The target is the intracellular proteinase inhibitor BsuPI domain-containing protein from Terriglobus albidus.

Target sequence: MRTWAVASFFALLSCAEAFAQVSATFYLDKDVIQSGQRAILHFKVTNLGSSPYMLNTTGLPNQPFCSGYSFKVLRQPSSASNQNGALANTCVINGQFHHVSIAPGATYVQDIDLSLYLDLQVRGEYVIEVSHRPIPWSGGAHDPANAKADLSLRVE

Starting minibinder: MKVYYLIVRFKDGREYDLFVGDDIKKIASNPVPSKNGITLFVPKEFYEKLLKSGEIEVLEEEELEV

Predicted structure:
């Protein structure tokens, strides 16, 4: 006798407390690139709420930290990434803030060229931690879209 | 030129190195101390807005010559 009965439980219907106003995810344009090609990262934000969502874009592309982005190489094929942490971890504010307004139900995709910040020329396998966290200042932008991912990239 | 170097705490408890000055692009192009590994370079007007709004608490303050 060999019957496995899968009982489908209608779980309690109330998911009332799981609430997110945005869906925010990271993905690479390509997970395999040739040496010297750009490594394009996409940050996709969908507004699941009923009011406009303000995504901070201040400082892009030169200063992604001004918009709350951080990048960290967790694994690489060789040592000596010469990426200076000062540029990746600094924000020079010229008194102007920038944002995009994402209407309810709409999706916005921020393209980020990781090759501007990371040394990805050496052939091999990389694992890159990408994150977006709210910046805790008020410049008219609201930015609760937390996201973090470990992304695999192969450079050929 | 004179630069104010501060350690500030925002309402959510995160602490930042903050440099305030008139020519923040010139200041930012030089090596600067970084206690928290995360540094903001801001014009004086923006810093004053942060103070007035109560967004920051100043933990340390130092005047530097650059």
């Amino acid at each position: 006798m060999r019957t496995w009965a899968v009982a489908s439980f209608f779980a309690l219907l109330s998911c009332a407390e799981a609430f997110a106003q945005v869906s925010a995810t990271f993905y690479l344009d390509k997970d395999v690139i040739q040496s010297g090609q750009r490594a394009i990262l996409h940050f996709k934000v969908t507004n699941l709420g009923s009011s406009p969502y303000m995504l901070n874009t201040t400082g892009l592309p030169n200063q992604p930290f001004c918009s709350g982005y951080s990048f960290k190489v967790l694994r690489q094929p060789s040592s000596a990434s010469n990426q200076n942490g000062a540029l990746a971890n600094t924000c020079v504010i010229n008194g102007q803030f920038h944002h995009v307004s994402i209407a309810p139900g709409a999706t916005y995709v921020q393209d980020i060229d990781l090759s501007l910040y990371l040394d990805l020329q050496v052939r091999g396998e990389y694992v890159i931690e990408v994150s977006h966290r709210p910046i805790p200042w008020s410049g008219g932008a609201h930015d609760p879209a937390n996201a973090k991912a470990d992304l695999s990239l192969r450079v050929e | 030129m004179k630069v104010y170097y501060l350690i500030v705490r925002f309402k959510d408890g995160r602490e930042y190195d903050l440099f305030v000055g008139d020519d923040i692009k010139k200041i930012a192009s030089n090596p600067v101390p970084s206690k928290n590994g995360i540094t903001l370079f801001v014009p004086k007007e923006f810093y004053e807005k942060l103070l007035k709004s109560g967004e920051i608490e100043v933990l340390e303050e130092e005047e530097l010559e650059v």

All structures and binding outcomes described here were predicted by computation, and none was measured in an assay.

Round 1 combined I24V, I38K and T39V in the binder, and predicted affinity increased greatly. V24 still touched target V92, K38 still lay against target F65, and V39 kept the backbone hydrogen bonds to target N89 and C91. Binder Y16 and L40 gained packing on target I135, and binder E55 on target S138. The fit may have tightened, though no single mutation could be credited. This design became the current lead.

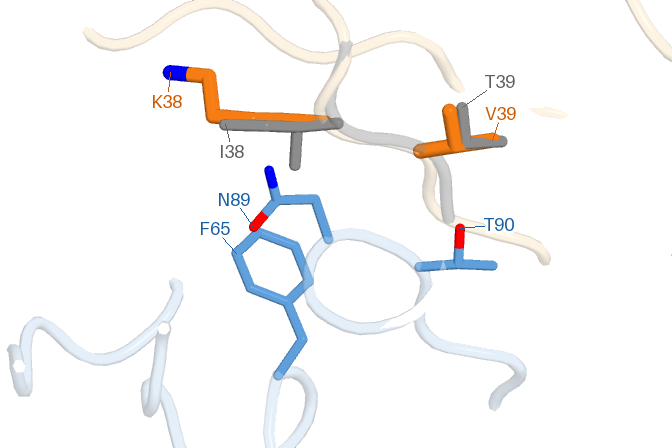
T39V and I38K near target F65, N89 and T90, with old side chains gray, new ones orange and target residues blue. These views use one predicted model apiece and draw its polar contacts as dashes; a bond that most other predictions lack is treated as absent in the text.

Round 2 tried F10S, V39S and V42L, which ranked far lower than the current lead. The backbone bonds at position 39 survived, and L42 packed on target I93 as valine had. Serine, however, scarcely reached target P136 and W137, which F10 had covered. Losing that nonpolar surface was one plausible cost.

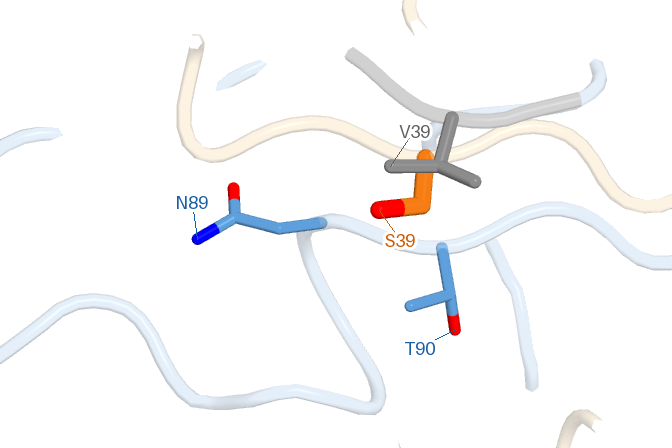
V39S beside target N89 and T90.

In round 3, V24I, K38I and S53K had a strongly negative predicted effect. Two of these restored the starting residues facing target V92 and F65, while S53 had made no lasting target contact. The complex could not be modelled reliably, leaving the cause open.

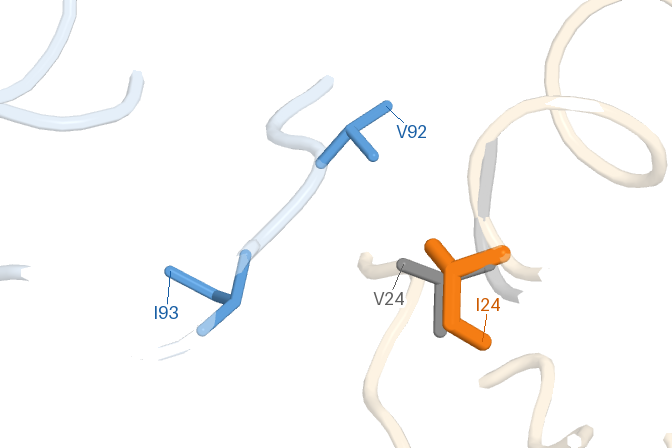
V24I beside target V92 and I93.

Round 4 made V42F, and predicted affinity was essentially unchanged. The ring kept the contact with target I93 and added target W137, but binder Y16 and L40 lost target I135. Gains and losses may have cancelled, and the current lead stayed.

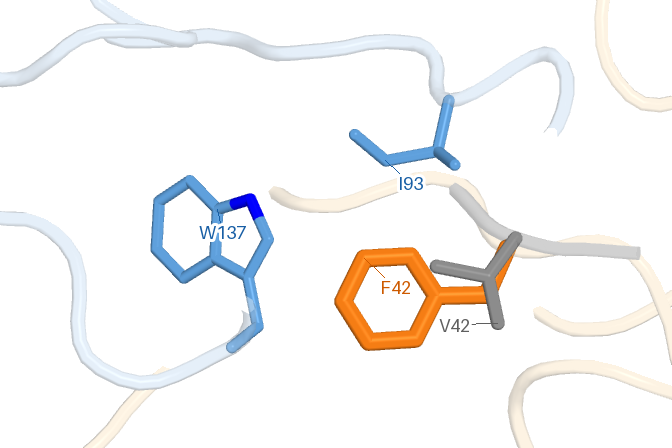
V42F with target I93 and W137.

F10E, K25P and L50Y came together in round 5, and predicted affinity decreased sharply. E10 touched target P136 but no longer W137, P25 lost a glancing contact with target V92, and Y50 stayed on W137. Charge beside a nonpolar patch and proline in a helix were both possible liabilities, and a new salt bridge from binder D12 to target R133 did not rescue the design.

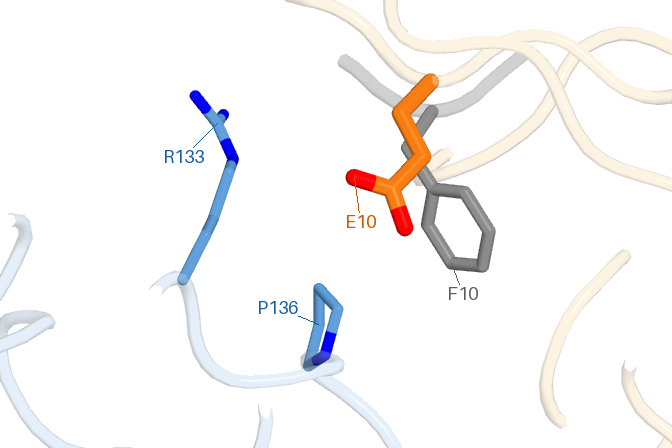
F10E near target R133 and P136, with the old binder laid onto the new pose.

The round 6 design, carrying R14D, V24F and E55Y, ranked much lower. D14 turned a like-charge pairing with target R133 into a salt bridge, but gave up arginine's packing on target P136 and hydrogen bond to the P134 backbone. Y55 traded target S138 and G139 for P136, while F24 stayed on target V92. The lost contacts may have outweighed the better charge match.

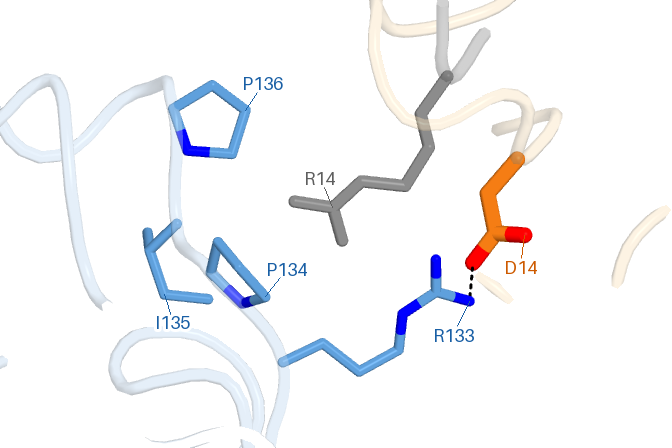
R14D with target R133, P134, I135 and P136.

Round 7 tested V24L alone, with a neutral predicted effect. Leucine packed on target V92 just as valine had, suggesting some latitude in aliphatic size here. The current lead kept valine.

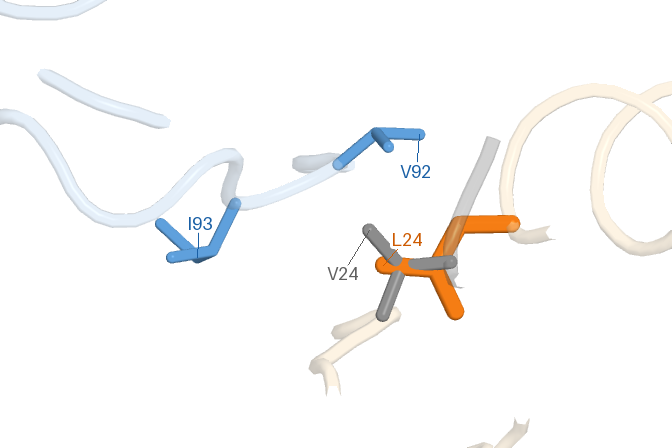
V24L beside target V92 and I93.

With L18M in round 8, predicted affinity increased. Neither residue at this position in the binder's second strand touched the target consistently, and binder V42 lost its packing on target I93, so the contacts did not explain the gain. Flexible methionine may have settled better within the binder itself. This became the current lead, carrying the round 1 mutations with it.

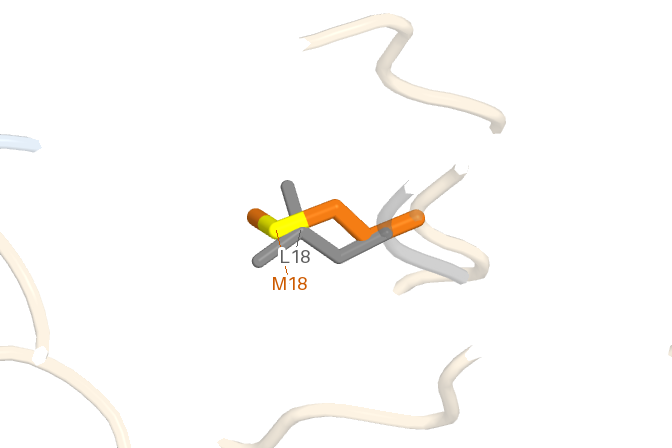
L18M, with no target residue close enough to be drawn.

Round 9 introduced L40P, and the predicted effect was strongly negative. L40 had packed on target I135 and W137, between the two binder residues whose backbones paired with the target's strand. No reliable binding arrangement emerged. Proline lacks a backbone NH and suits strands poorly, so it probably disturbed the pairing as well as removing leucine's packing.

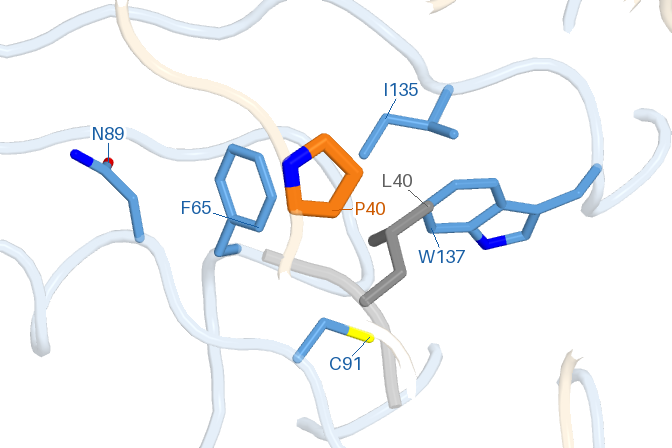
L40P among target F65, N89, C91, I135 and W137.

L50W, in round 10, ranked far below the current lead. Tryptophan still met target W137, but binder F46 lost that residue and picked up target G95, while binder D12 and Y16 lost target P136. The bulky ring seemed to have displaced the surrounding packing.

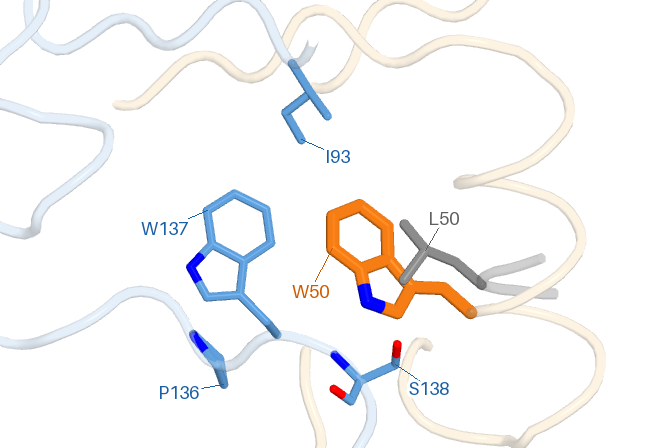
L50W near target I93, P136, W137 and S138.

Round 11 made L40V, and predicted affinity decreased. Valine kept target W137 and touched I93, but lost I135, as did binder Y16. Although valine suits strands, it apparently lacked leucine's reach into this hydrophobic patch.

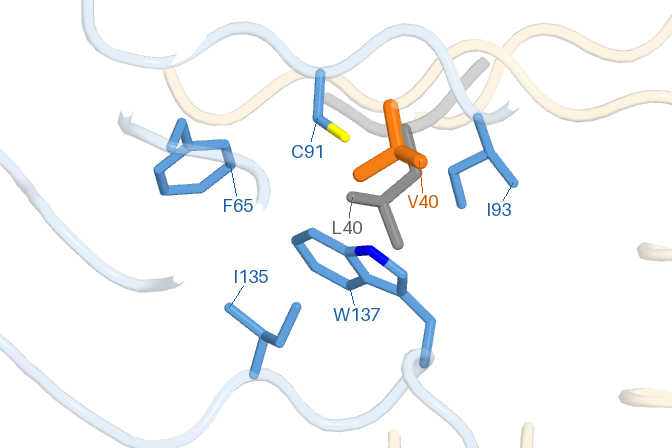
L40V among target F65, C91, I93, I135 and W137.

For F46K in round 12, the predicted effect was heavily negative. From the binder's second helix, F46 had contacted target I93, F97 and W137, whereas lysine retained only W137. A slender, charged side chain was probably a poor substitute for a ring spanning this nonpolar cluster.

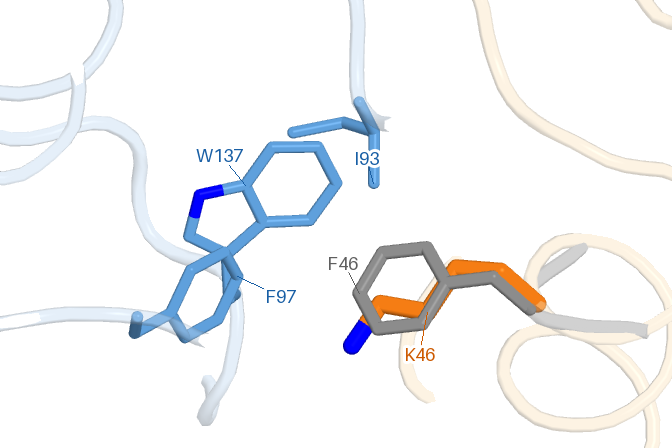
F46K with target I93, F97 and W137.

Round 13 combined R14D, K38I and P43D, and the design ranked far lower. The original residues had packed on target R133 and P136, F65, and I93, respectively. The new complex was too uncertain to interpret, although aspartate would be expected to suit the nonpolar I93 less well than proline.

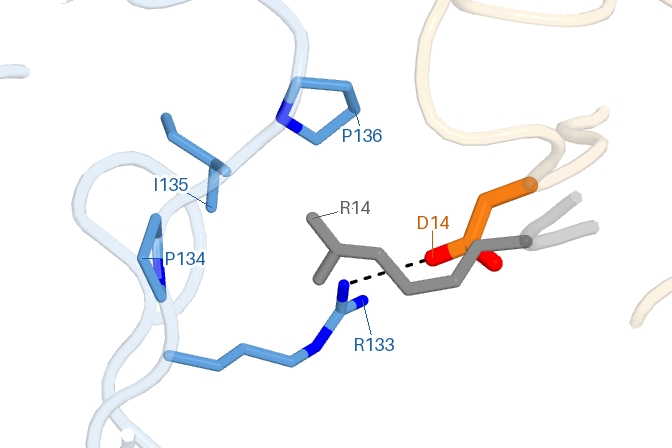
R14D near target R133, P134, I135 and P136.

E55D left predicted affinity about level in round 14. The shorter loop residue still touched target S138, but lost W137 and the hydrogen bond to the G139 backbone. Those contacts therefore appeared to contribute little. The current lead retained E55.

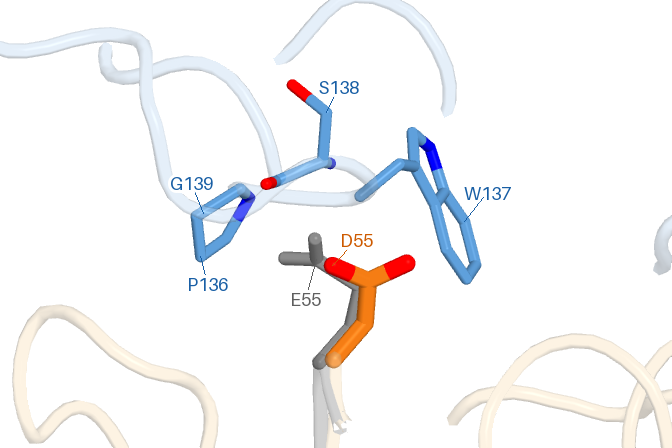
E55D near target P136, W137, S138 and G139.

In round 15, F41Q ranked lower. Glutamine preserved the backbone hydrogen bonds to target C91 and I93 and the contact with V92, but lost the packing on T90. This suggested that the ring's cover over the target strand added something beyond backbone pairing.

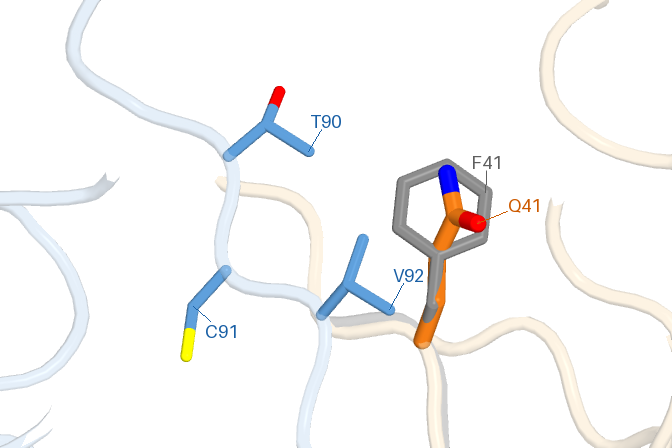
F41Q beside target T90, C91 and V92.

Round 16 brought K38I, V39P and K49E, and predicted affinity decreased steeply. No dependable complex was obtained. K38 had lain on target F65, and K49 had made no persistent contact. Proline at 39 could not donate a backbone hydrogen bond to the target strand, making it a likely culprit, although K38I had also featured in the other combinations that could not be placed reliably.

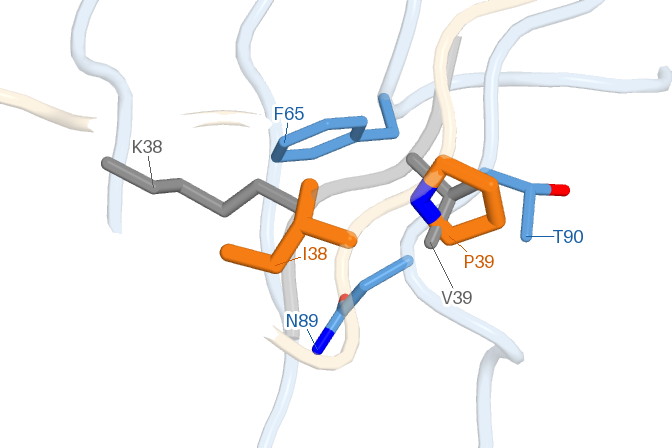
V39P and K38I near target F65, N89 and T90.

F10A, D12Q and A28L, in round 17, had a large negative predicted effect. A10 still touched target P136 and W137, though with a much smaller side chain. Q12 kept P136 but lost target G140, and L28 only grazed target V92, like the alanine before it. Binder R14 and Y16 both lost P136, suggesting a looser hold on that target loop.

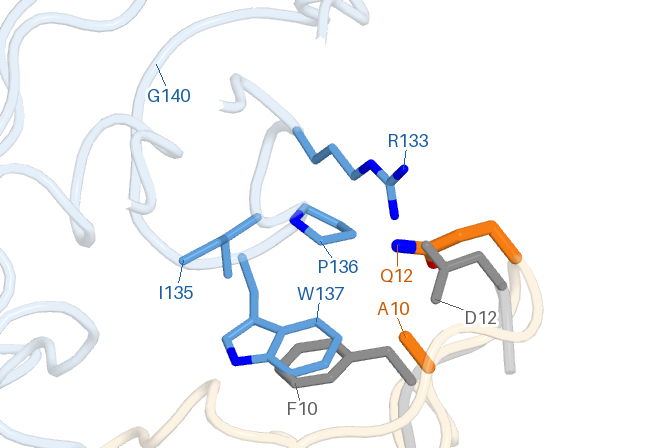
F10A and D12Q near target R133, I135, P136, W137 and G140.

Round 18 made Y16R, which ranked much lower. Tyrosine had bridged target F65, I135 and P136, while arginine kept only F65. Binder D12 and R14 formed new polar contacts with target R133 but lost P136. These apparently could not replace the aromatic packing.

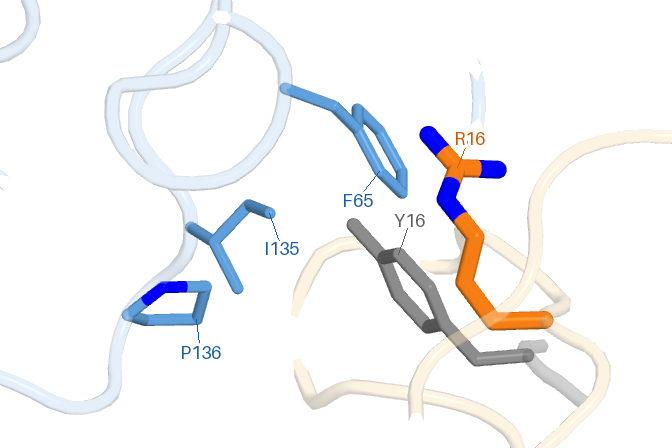
Y16R with target F65, I135 and P136.

The best design was the round 8 lead, carrying L18M, I24V, I38K and T39V. It ranked far higher than the start, with a confidently predicted interface.

Final sequence: MKVYYLIVRFKDGREYDMFVGDDVKKIASNPVPSKNGKVLFVPKEFYEKLLKSGEIEVLEEEELEV

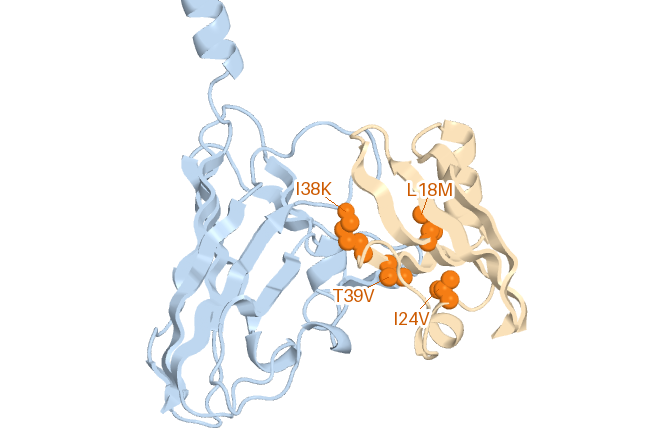
The final complex, with the target pale blue, the binder pale orange and side chains that differ from the start as orange spheres.

For this target, the predictions favored a binder strand pairing through positions 39 and 41 with the backbone of target N89, C91 and I93, ideally with phenylalanine at 41. They also favored close nonpolar packing around target I135, P136 and W137, supplied by an aromatic ring at binder position 16 and leucines at 40 and 50, with binder F46 linking W137 to target I93 and F97. Binder M18 helped without touching the target. Support for binder F10, R14, K38 and V39 came only from combined mutations, while positions 24, 42 and 55 tolerated the single substitutions tried.

The predictions disfavored proline in the pairing strand, charged replacements for the interface aromatics, a shorter side chain at 40 and tryptophan at 50. No design that traded packing on target P136 for a salt bridge to R133 ranked higher.